# Reshaping a minibinder for a SocA-like Panacea domain

The target is an antitoxin SocA-like Panacea domain-containing protein from Alphaproteobacteria.

Target sequence: MTARIDSVCRLICELGSWKVTNLQLQKILYMSQMYYMGKSGGTPLVDARFEAWDYGPVEPSVYRKVNMFGANPIRDVFIDSRPFKDDDPRRFAIGEVCSALLPLRPGALVDITHDSKGAWAKHYVPGVRGIPIPDADILAEYYSRDAR

Starting binder: MTREEYERFAEETRERARRASFEGKLRIHREVVRILFRLLEEAKRLPPGSEERRDVMEAFDIMGELLDDLIWDAGLEQFVYEP

Predicted starting complex, target first:
């Protein structure tokens, strides 16, 4: 069963001590989906519609929800969130991704999602929004990265 | 306001912003941000899972779509989402 997207987003922001920007949130959410799908044998973390935008994958509903903060740290807008239990494998997966990606500069986060053999690159058209990145391609990218 | 009233406001605001000067677009952007904060605070005061809270969050979503359109149309992405 997928998690609520608010729950995942709030946990990411909490793990980043509420110093998480829109760009950080989008990349970590996407990589959390990829990582969890890989670890779970294809079960998605969230029921999300990631799209290929100029600066990497974006979930548009989350993007629109946090736009009000501009480039500033996100404040708690995730009011439909439910806490994960401490032993939830989804919580662990999100924590692992946050540990790796929260310290990175914005350019490095974008670069990670711009893997030329990856799901974003497969679908991206410059200057076009709305092109979906299917979950199957996200999972395939996980296996490609894991083999390297 | 009802969902339909928010949708109409959003369309009128898109048209107003399209015709506005750059400074006018920024003022409209700030107006919409203020509305989003008001809706968020209203939703927080309502019981979790209530129909009233869902209605307020629907209005919040409509205003969020408006804000995204304003940012895109004004070329402001670099101030909110570029590395």

Nothing here is measured in a laboratory: the structures are predicted, and each outcome is a computed judgement of the interface.

## The helices and the tail

Q: Binder E65 rests against target R64, and binder I71 against target N67. What do the mutations E65→T and I71→H do?

A: The modelled interface holds about level, so the starting design remains the incumbent. T65 hydrogen-bonds to target R64, while H71 only grazes target Y63.

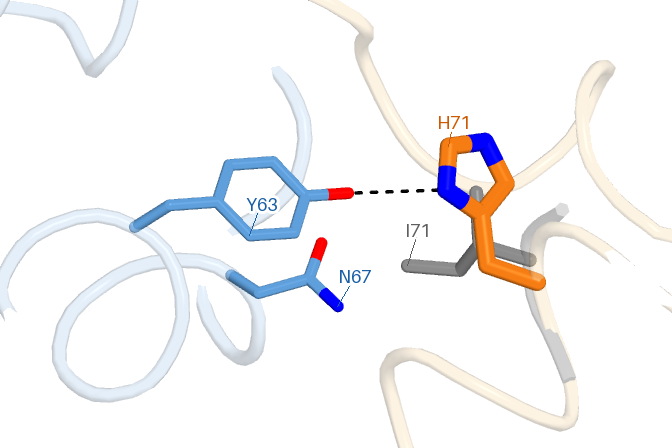
I71→H with target Y63 and N67, showing the old side chain in gray, the new in orange and target residues in blue. Here and below, any dashes link polar atoms that lie close in one sampled model; the discussion ignores those that don't recur across predictions.

Q: Binder F37 touches target M68, F69 and R75, L40 meets target V77, and Y81 nestles among target N22, L23, Q26, Y55, V58 and Y63. What follows from F37→Y, L40→V and Y81→K?

A: The modelled interface deteriorates. Y37 and V40 keep most of their partners, but K81 finds no stable one, making the lost ring the likeliest cause.

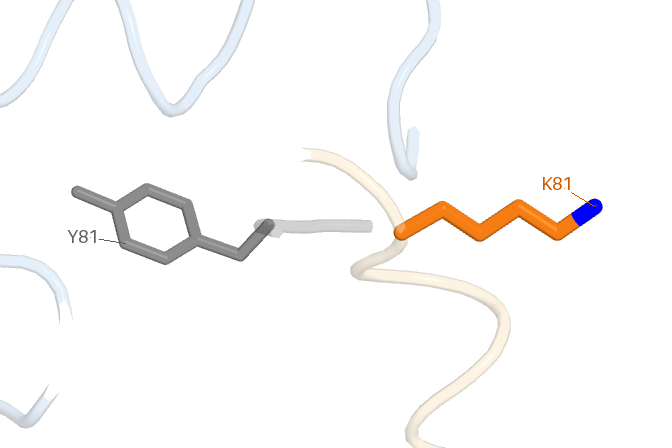
Y81→K, with the old binder overlaid on the new pose.

Q: Binder F22 has no steady partner, M57 lies against target I79, and E82 brushes target L23. How about F22→Y, M57→N and E82→Q?

A: The modelled interface improves greatly, and this variant becomes the incumbent. Binder N57 and R53 form a hydrogen bond and a salt bridge, respectively, with target D80, and Q82 settles against target Y55. Either site could explain the gain; Y22 still lacks a partner.

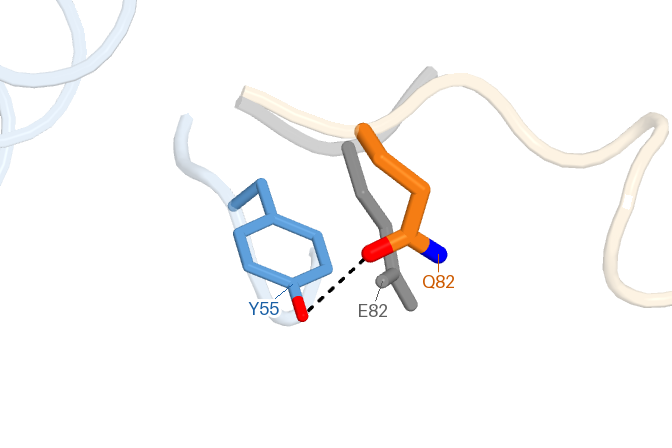
E82→Q beside target Y55.

Q: Binder F37 covers target M68, F69 and R75, and L67 touches target N67 and M68. What happens with F37→M and L67→F?

A: The modelled interface deteriorates sharply. No reliable placement emerges, so contacts cannot explain why.

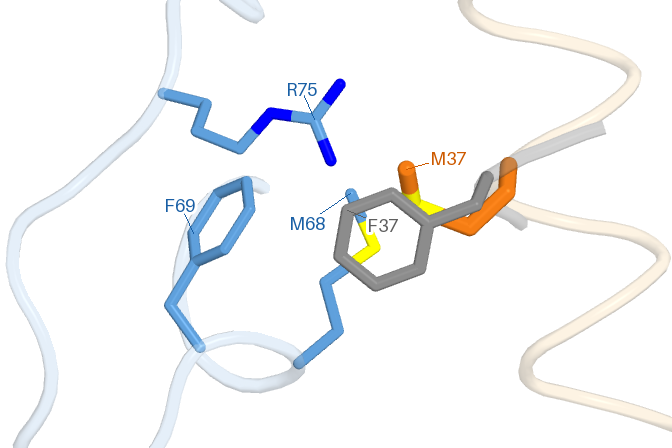
F37→M with target M68, F69 and R75.

Q: Binder R53 holds target I79 and D80, D68 pairs with target R129, and W72 leans on target W53 and R129. What comes of R53→Y, D68→N and W72→R?

A: There is a large deterioration in the modelled interface, and the pose is uncertain. Removing salt-bridging charges while putting arginine near target R129 may be responsible.

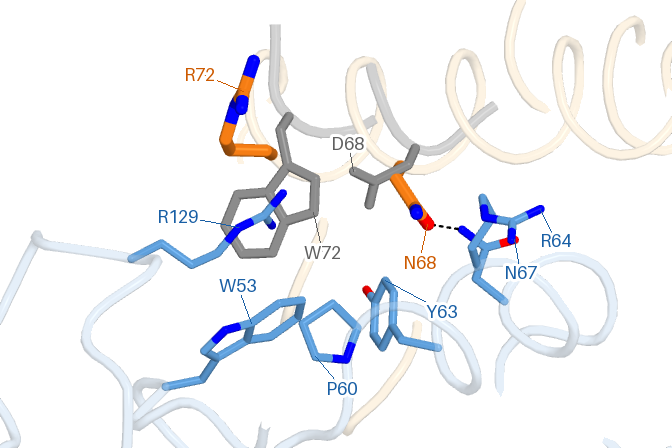
D68→N and W72→R with target W53, P60, Y63, R64, N67 and R129.

Q: Binder T2 and E4 make no lasting contact, while L67 meets target N67 and M68. Where do T2→S, E4→A and L67→Q lead?

A: The modelled interface improves, and all three mutations carry forward. Q67 hydrogen-bonds to the backbone of target N67 and M68, which leucine's side chain cannot do, a plausible source of the gain. The binder's tail also rearranges, moving Y81 toward target G70 and A71.

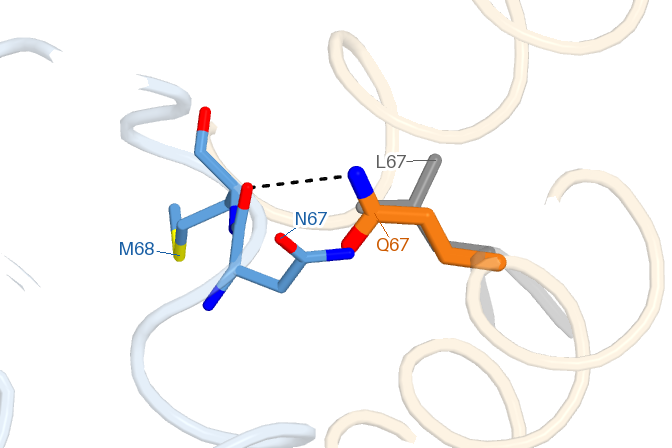
L67→Q with target N67 and M68.

## The tail and the binder's face toward target R129

Q: Binder Q82 lies on target Y55, and P83 now sits among target N22, L23, Q26, W53, V58 and Y63. What do Q82→R and P83→Y bring?

A: The modelled interface deteriorates. R82 merely skims target Y55, and Y83 retains only target L23, suggesting that tyrosine fits poorly where the compact proline sits.

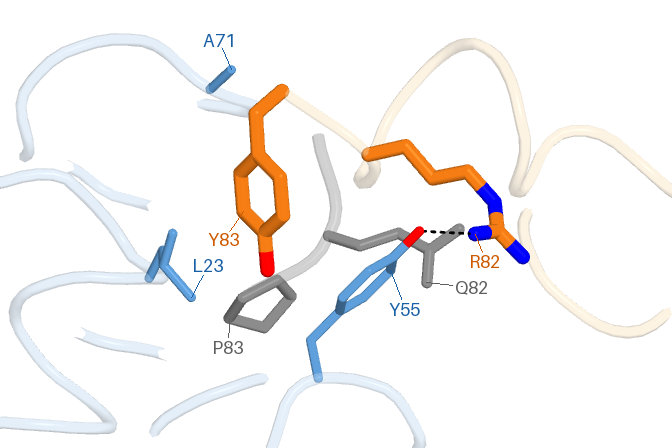
P83→Y and Q82→R with target L23, Y55 and A71, the old binder overlaid on the new pose.

Q: Binder A43 grazes target I79, Q82 meets target Y55, and W72 touches target W53 and R129 and hydrogen-bonds to target Y63. What of A43→M, W72→F and Q82→R?

A: The modelled interface deteriorates markedly. F72 still packs but has no ring NH to donate. M43 presses on target I79, perhaps displacing binder R53, which loses its bonds to target I79 and D80.

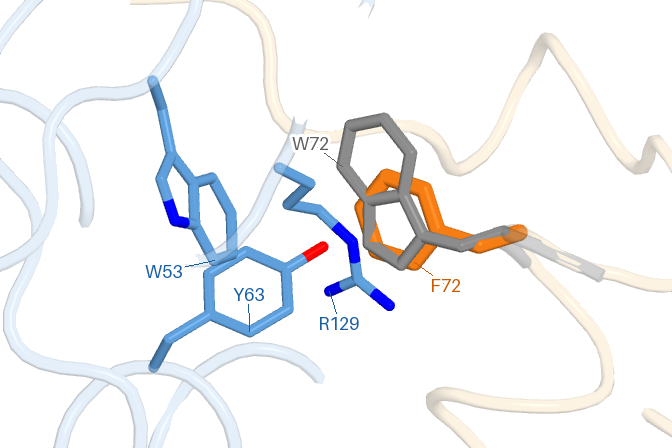
W72→F with target W53, Y63 and R129.

Q: Binder Q67 bonds to the backbone of target N67 and M68. What if Q67→Y accompanies those same W72→F and Q82→R mutations?

A: Again the modelled interface deteriorates greatly, this time without a trustworthy pose. The shared pair is suspect, though neither variant isolates it.

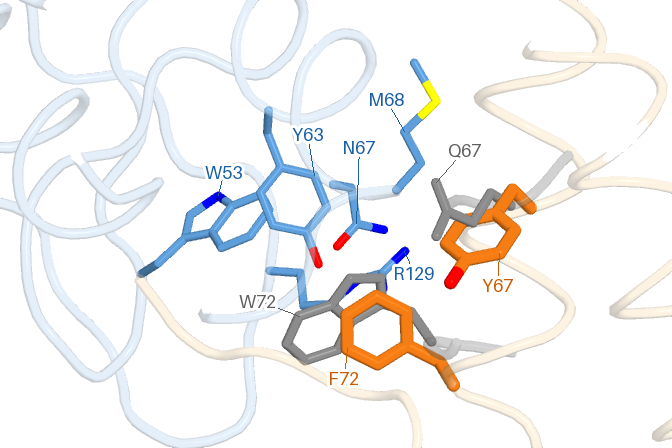
W72→F and Q67→Y with target W53, Y63, N67, M68 and R129.

Q: Binder F60 rests on target K65 and M68, E65 on target R64, and W72 on target W53 and R129. How do F60→N, E65→D and W72→A fare?

A: The modelled interface deteriorates steeply. D65 gains a salt bridge to target R64, but N60 and A72 lose nearly all contact. The missing aromatic surface probably outweighs the new charge pair.

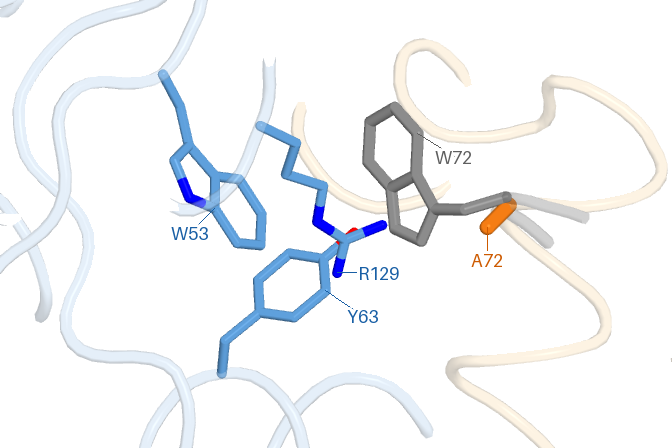
W72→A with target W53, Y63 and R129.

Q: Binder F60 contacts target K65 and M68, D61 brushes target K65, and D68 meets target Y63, R64 and R129. What results from F60→Y, D61→Y and D68→Q?

A: A large deterioration of the modelled interface follows, leaving no dependable pose. Removing acids that face basic target residues may contribute.

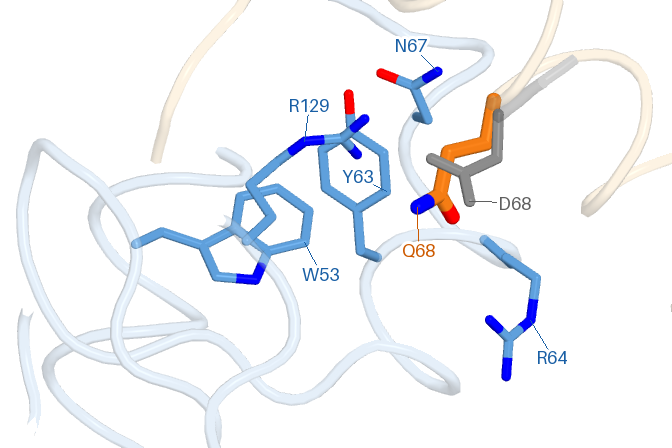
D68→Q with target W53, Y63, R64, N67 and R129.

Q: Binder L40 touches target V77, Y81 hydrogen-bonds to target T21 and L23, and Q82 meets target Y55. What about L40→V, Y81→M and Q82→Y?

A: The modelled interface deteriorates substantially. V40 and Y82 keep their partners, whereas M81 packs without tyrosine's hydrogen bonds. That may matter, as may the lost bond from binder N57 to target D80.

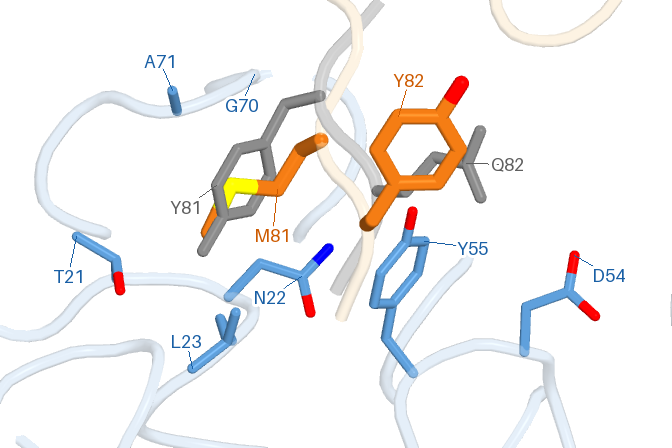
Y81→M and Q82→Y with target T21, N22, L23, D54, Y55, G70 and A71.

Q: Binder F60 covers target K65 and M68, Q82 touches target Y55, and P83 occupies the pocket around target L23. What do F60→D, Q82→M and P83→K do?

A: The modelled interface deteriorates severely, and the binder cannot be placed with confidence. Charges at two nonpolar packing positions are a possible reason.

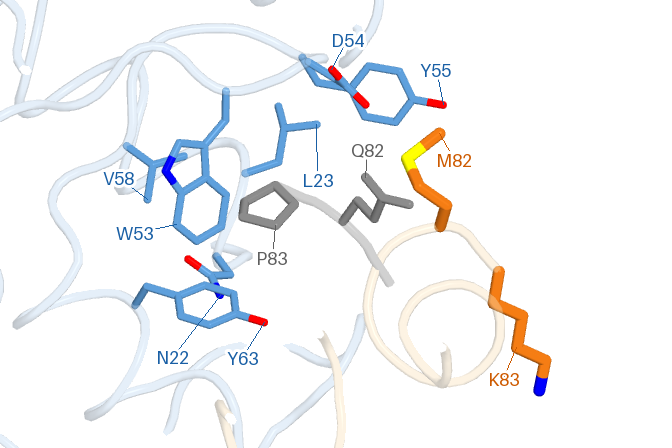
P83→K and Q82→M, overlaid on the incumbent's pose, with target N22, L23, W53, D54, Y55, V58 and Y63.

## The target's stretch from R64 to D80

Q: Binder R53 bonds to target D80 and the target's I79 backbone, F60 meets target K65 and M68, and D61 skims target K65. How do R53→W, F60→L and D61→G turn out?

A: The modelled interface deteriorates greatly. W53 only packs against target I79, and neither L60 nor G61 holds a contact. Hydrophobicity alone seems insufficient here.

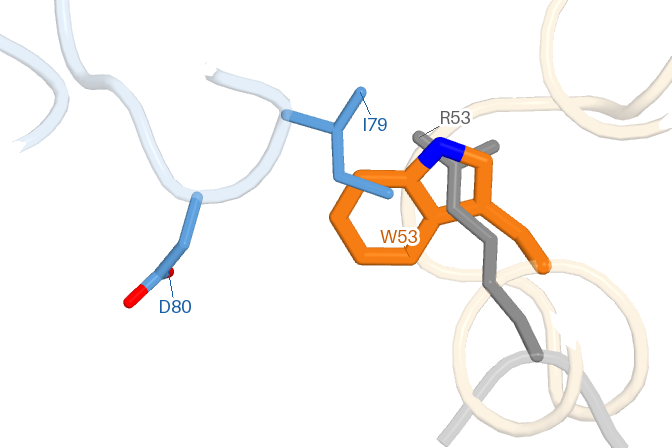
R53→W with target I79 and D80.

Q: Binder R53 grips target I79 and D80, E65 touches target R64, and Q67 bonds to target N67 and M68. What follows R53→L, E65→R and Q67→V?

A: This variant's modelled interface deteriorates. Packing grows around target I79, but L53 and V67 cannot make the old polar bonds, which probably count for more.

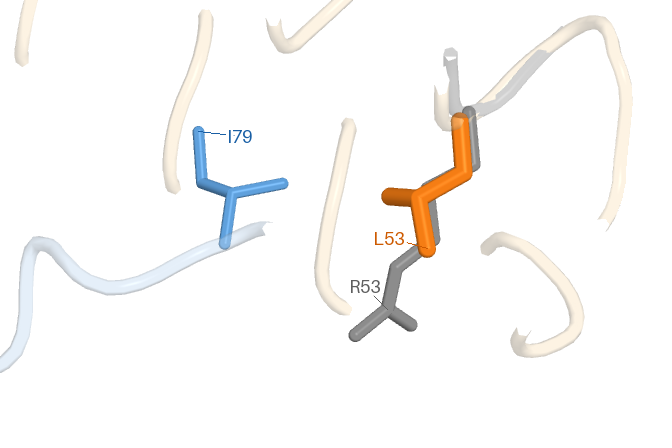
R53→L with target I79, the old binder overlaid on the new pose.

Q: Binder F37 lies across target M68, F69 and R75, and E65 against target R64. What is the effect of F37→R and E65→D?

A: The modelled interface deteriorates sharply. D65 pairs with target R64, but R37 scarcely reaches target M68. Arginine appears ill suited to this largely nonpolar patch bordered by another arginine.

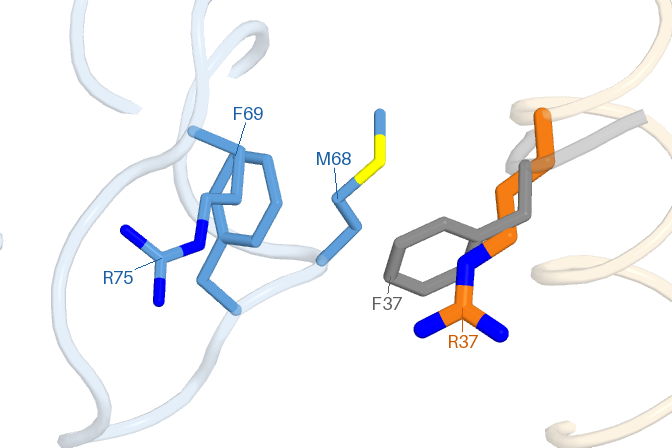
F37→R with target M68, F69 and R75.

Q: Neither E77 nor V80 in the binder's tail has a steady target partner. Do E77→D and V80→G matter?

A: The modelled interface improves, giving a new incumbent. G80 only brushes target A71, but the pose shifts: binder D68 and D69 gain salt bridges to target R64 and R129, respectively, and binder Q78 reaches target W53. Glycine's flexibility may permit this, though the two mutations are not tested apart.

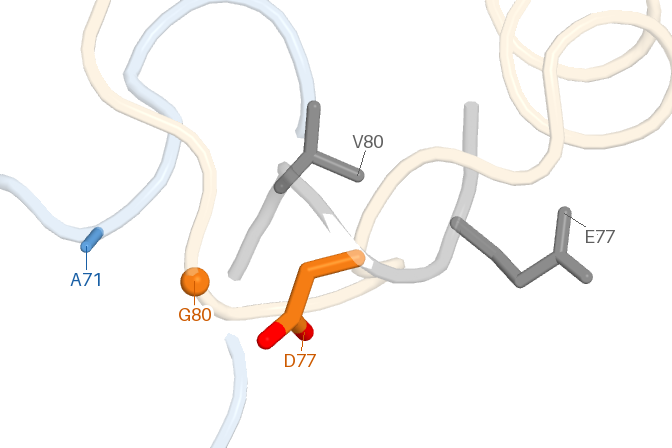
V80→G and E77→D with target A71, the old binder overlaid on the new pose.

Q: Binder L40 touches target V77, D68 bridges target R64 and R129, and I71 grazes target Y63 and N67. What comes of L40→R, D68→N and I71→E?

A: The modelled interface deteriorates markedly. R40 hydrogen-bonds to the target's V77 backbone, and N68 and E71 to target N67, but these apparently cannot replace the lost salt bridges.

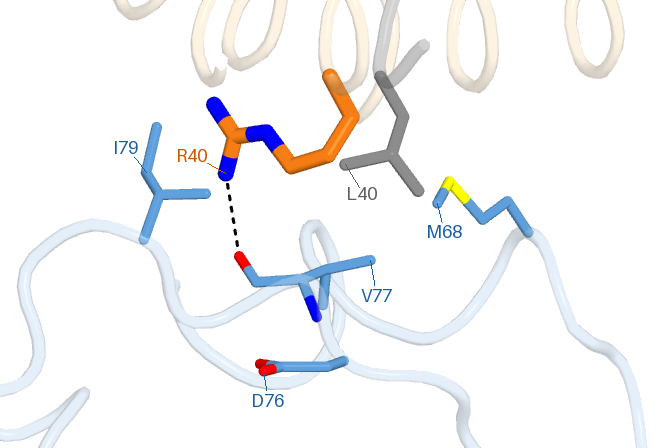
L40→R with target M68, D76, V77 and I79.

## The whole interface

The best design carries T2→S, E4→A, F22→Y, M57→N, L67→Q, E77→D, V80→G and E82→Q. Its modelled interface is confidently predicted and improves greatly on the start.

Final binder: MSRAEYERFAEETRERARRASYEGKLRIHREVVRILFRLLEEAKRLPPGSEERRDVNEAFDIMGELQDDLIWDAGLDQFGYQP

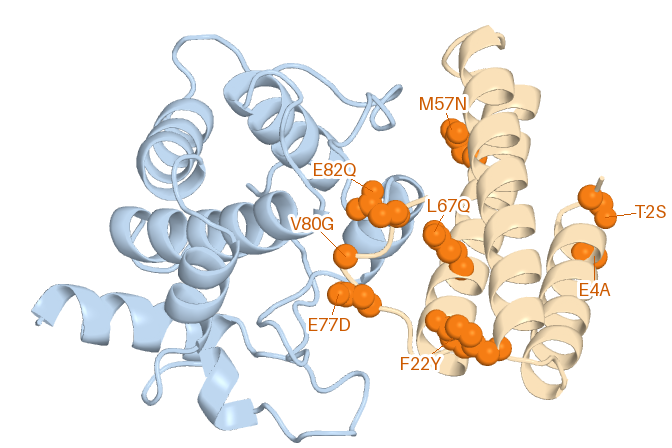
The final complex, with the target pale blue, the binder pale orange and side chains changed from the start as orange spheres.

The predictions favor a nonpolar core of binder L36, F37, L40 and F60 over target M68, F69 and V77. Around it they favor matched polar groups: binder R53 and N57 at target D80, binder Q67 at the backbone of target N67 and M68, and binder acids D68 and D69 facing the target's R64 and R129 patch, alongside binder W72.

In the tail, they favor a flexible G80 between two aromatic residues: binder F79 fills the pocket around target L23, Y55 and Y63, while binder Y81 bonds to the target backbone at N67, M68 and G70.

Because mutations come in groups, individual preferences remain inferences. Still, the predictions disfavor every variant that replaces binder F37, F60, W72 or Y81, removes the charge of R53 or D68, or puts a bulky residue in place of P83.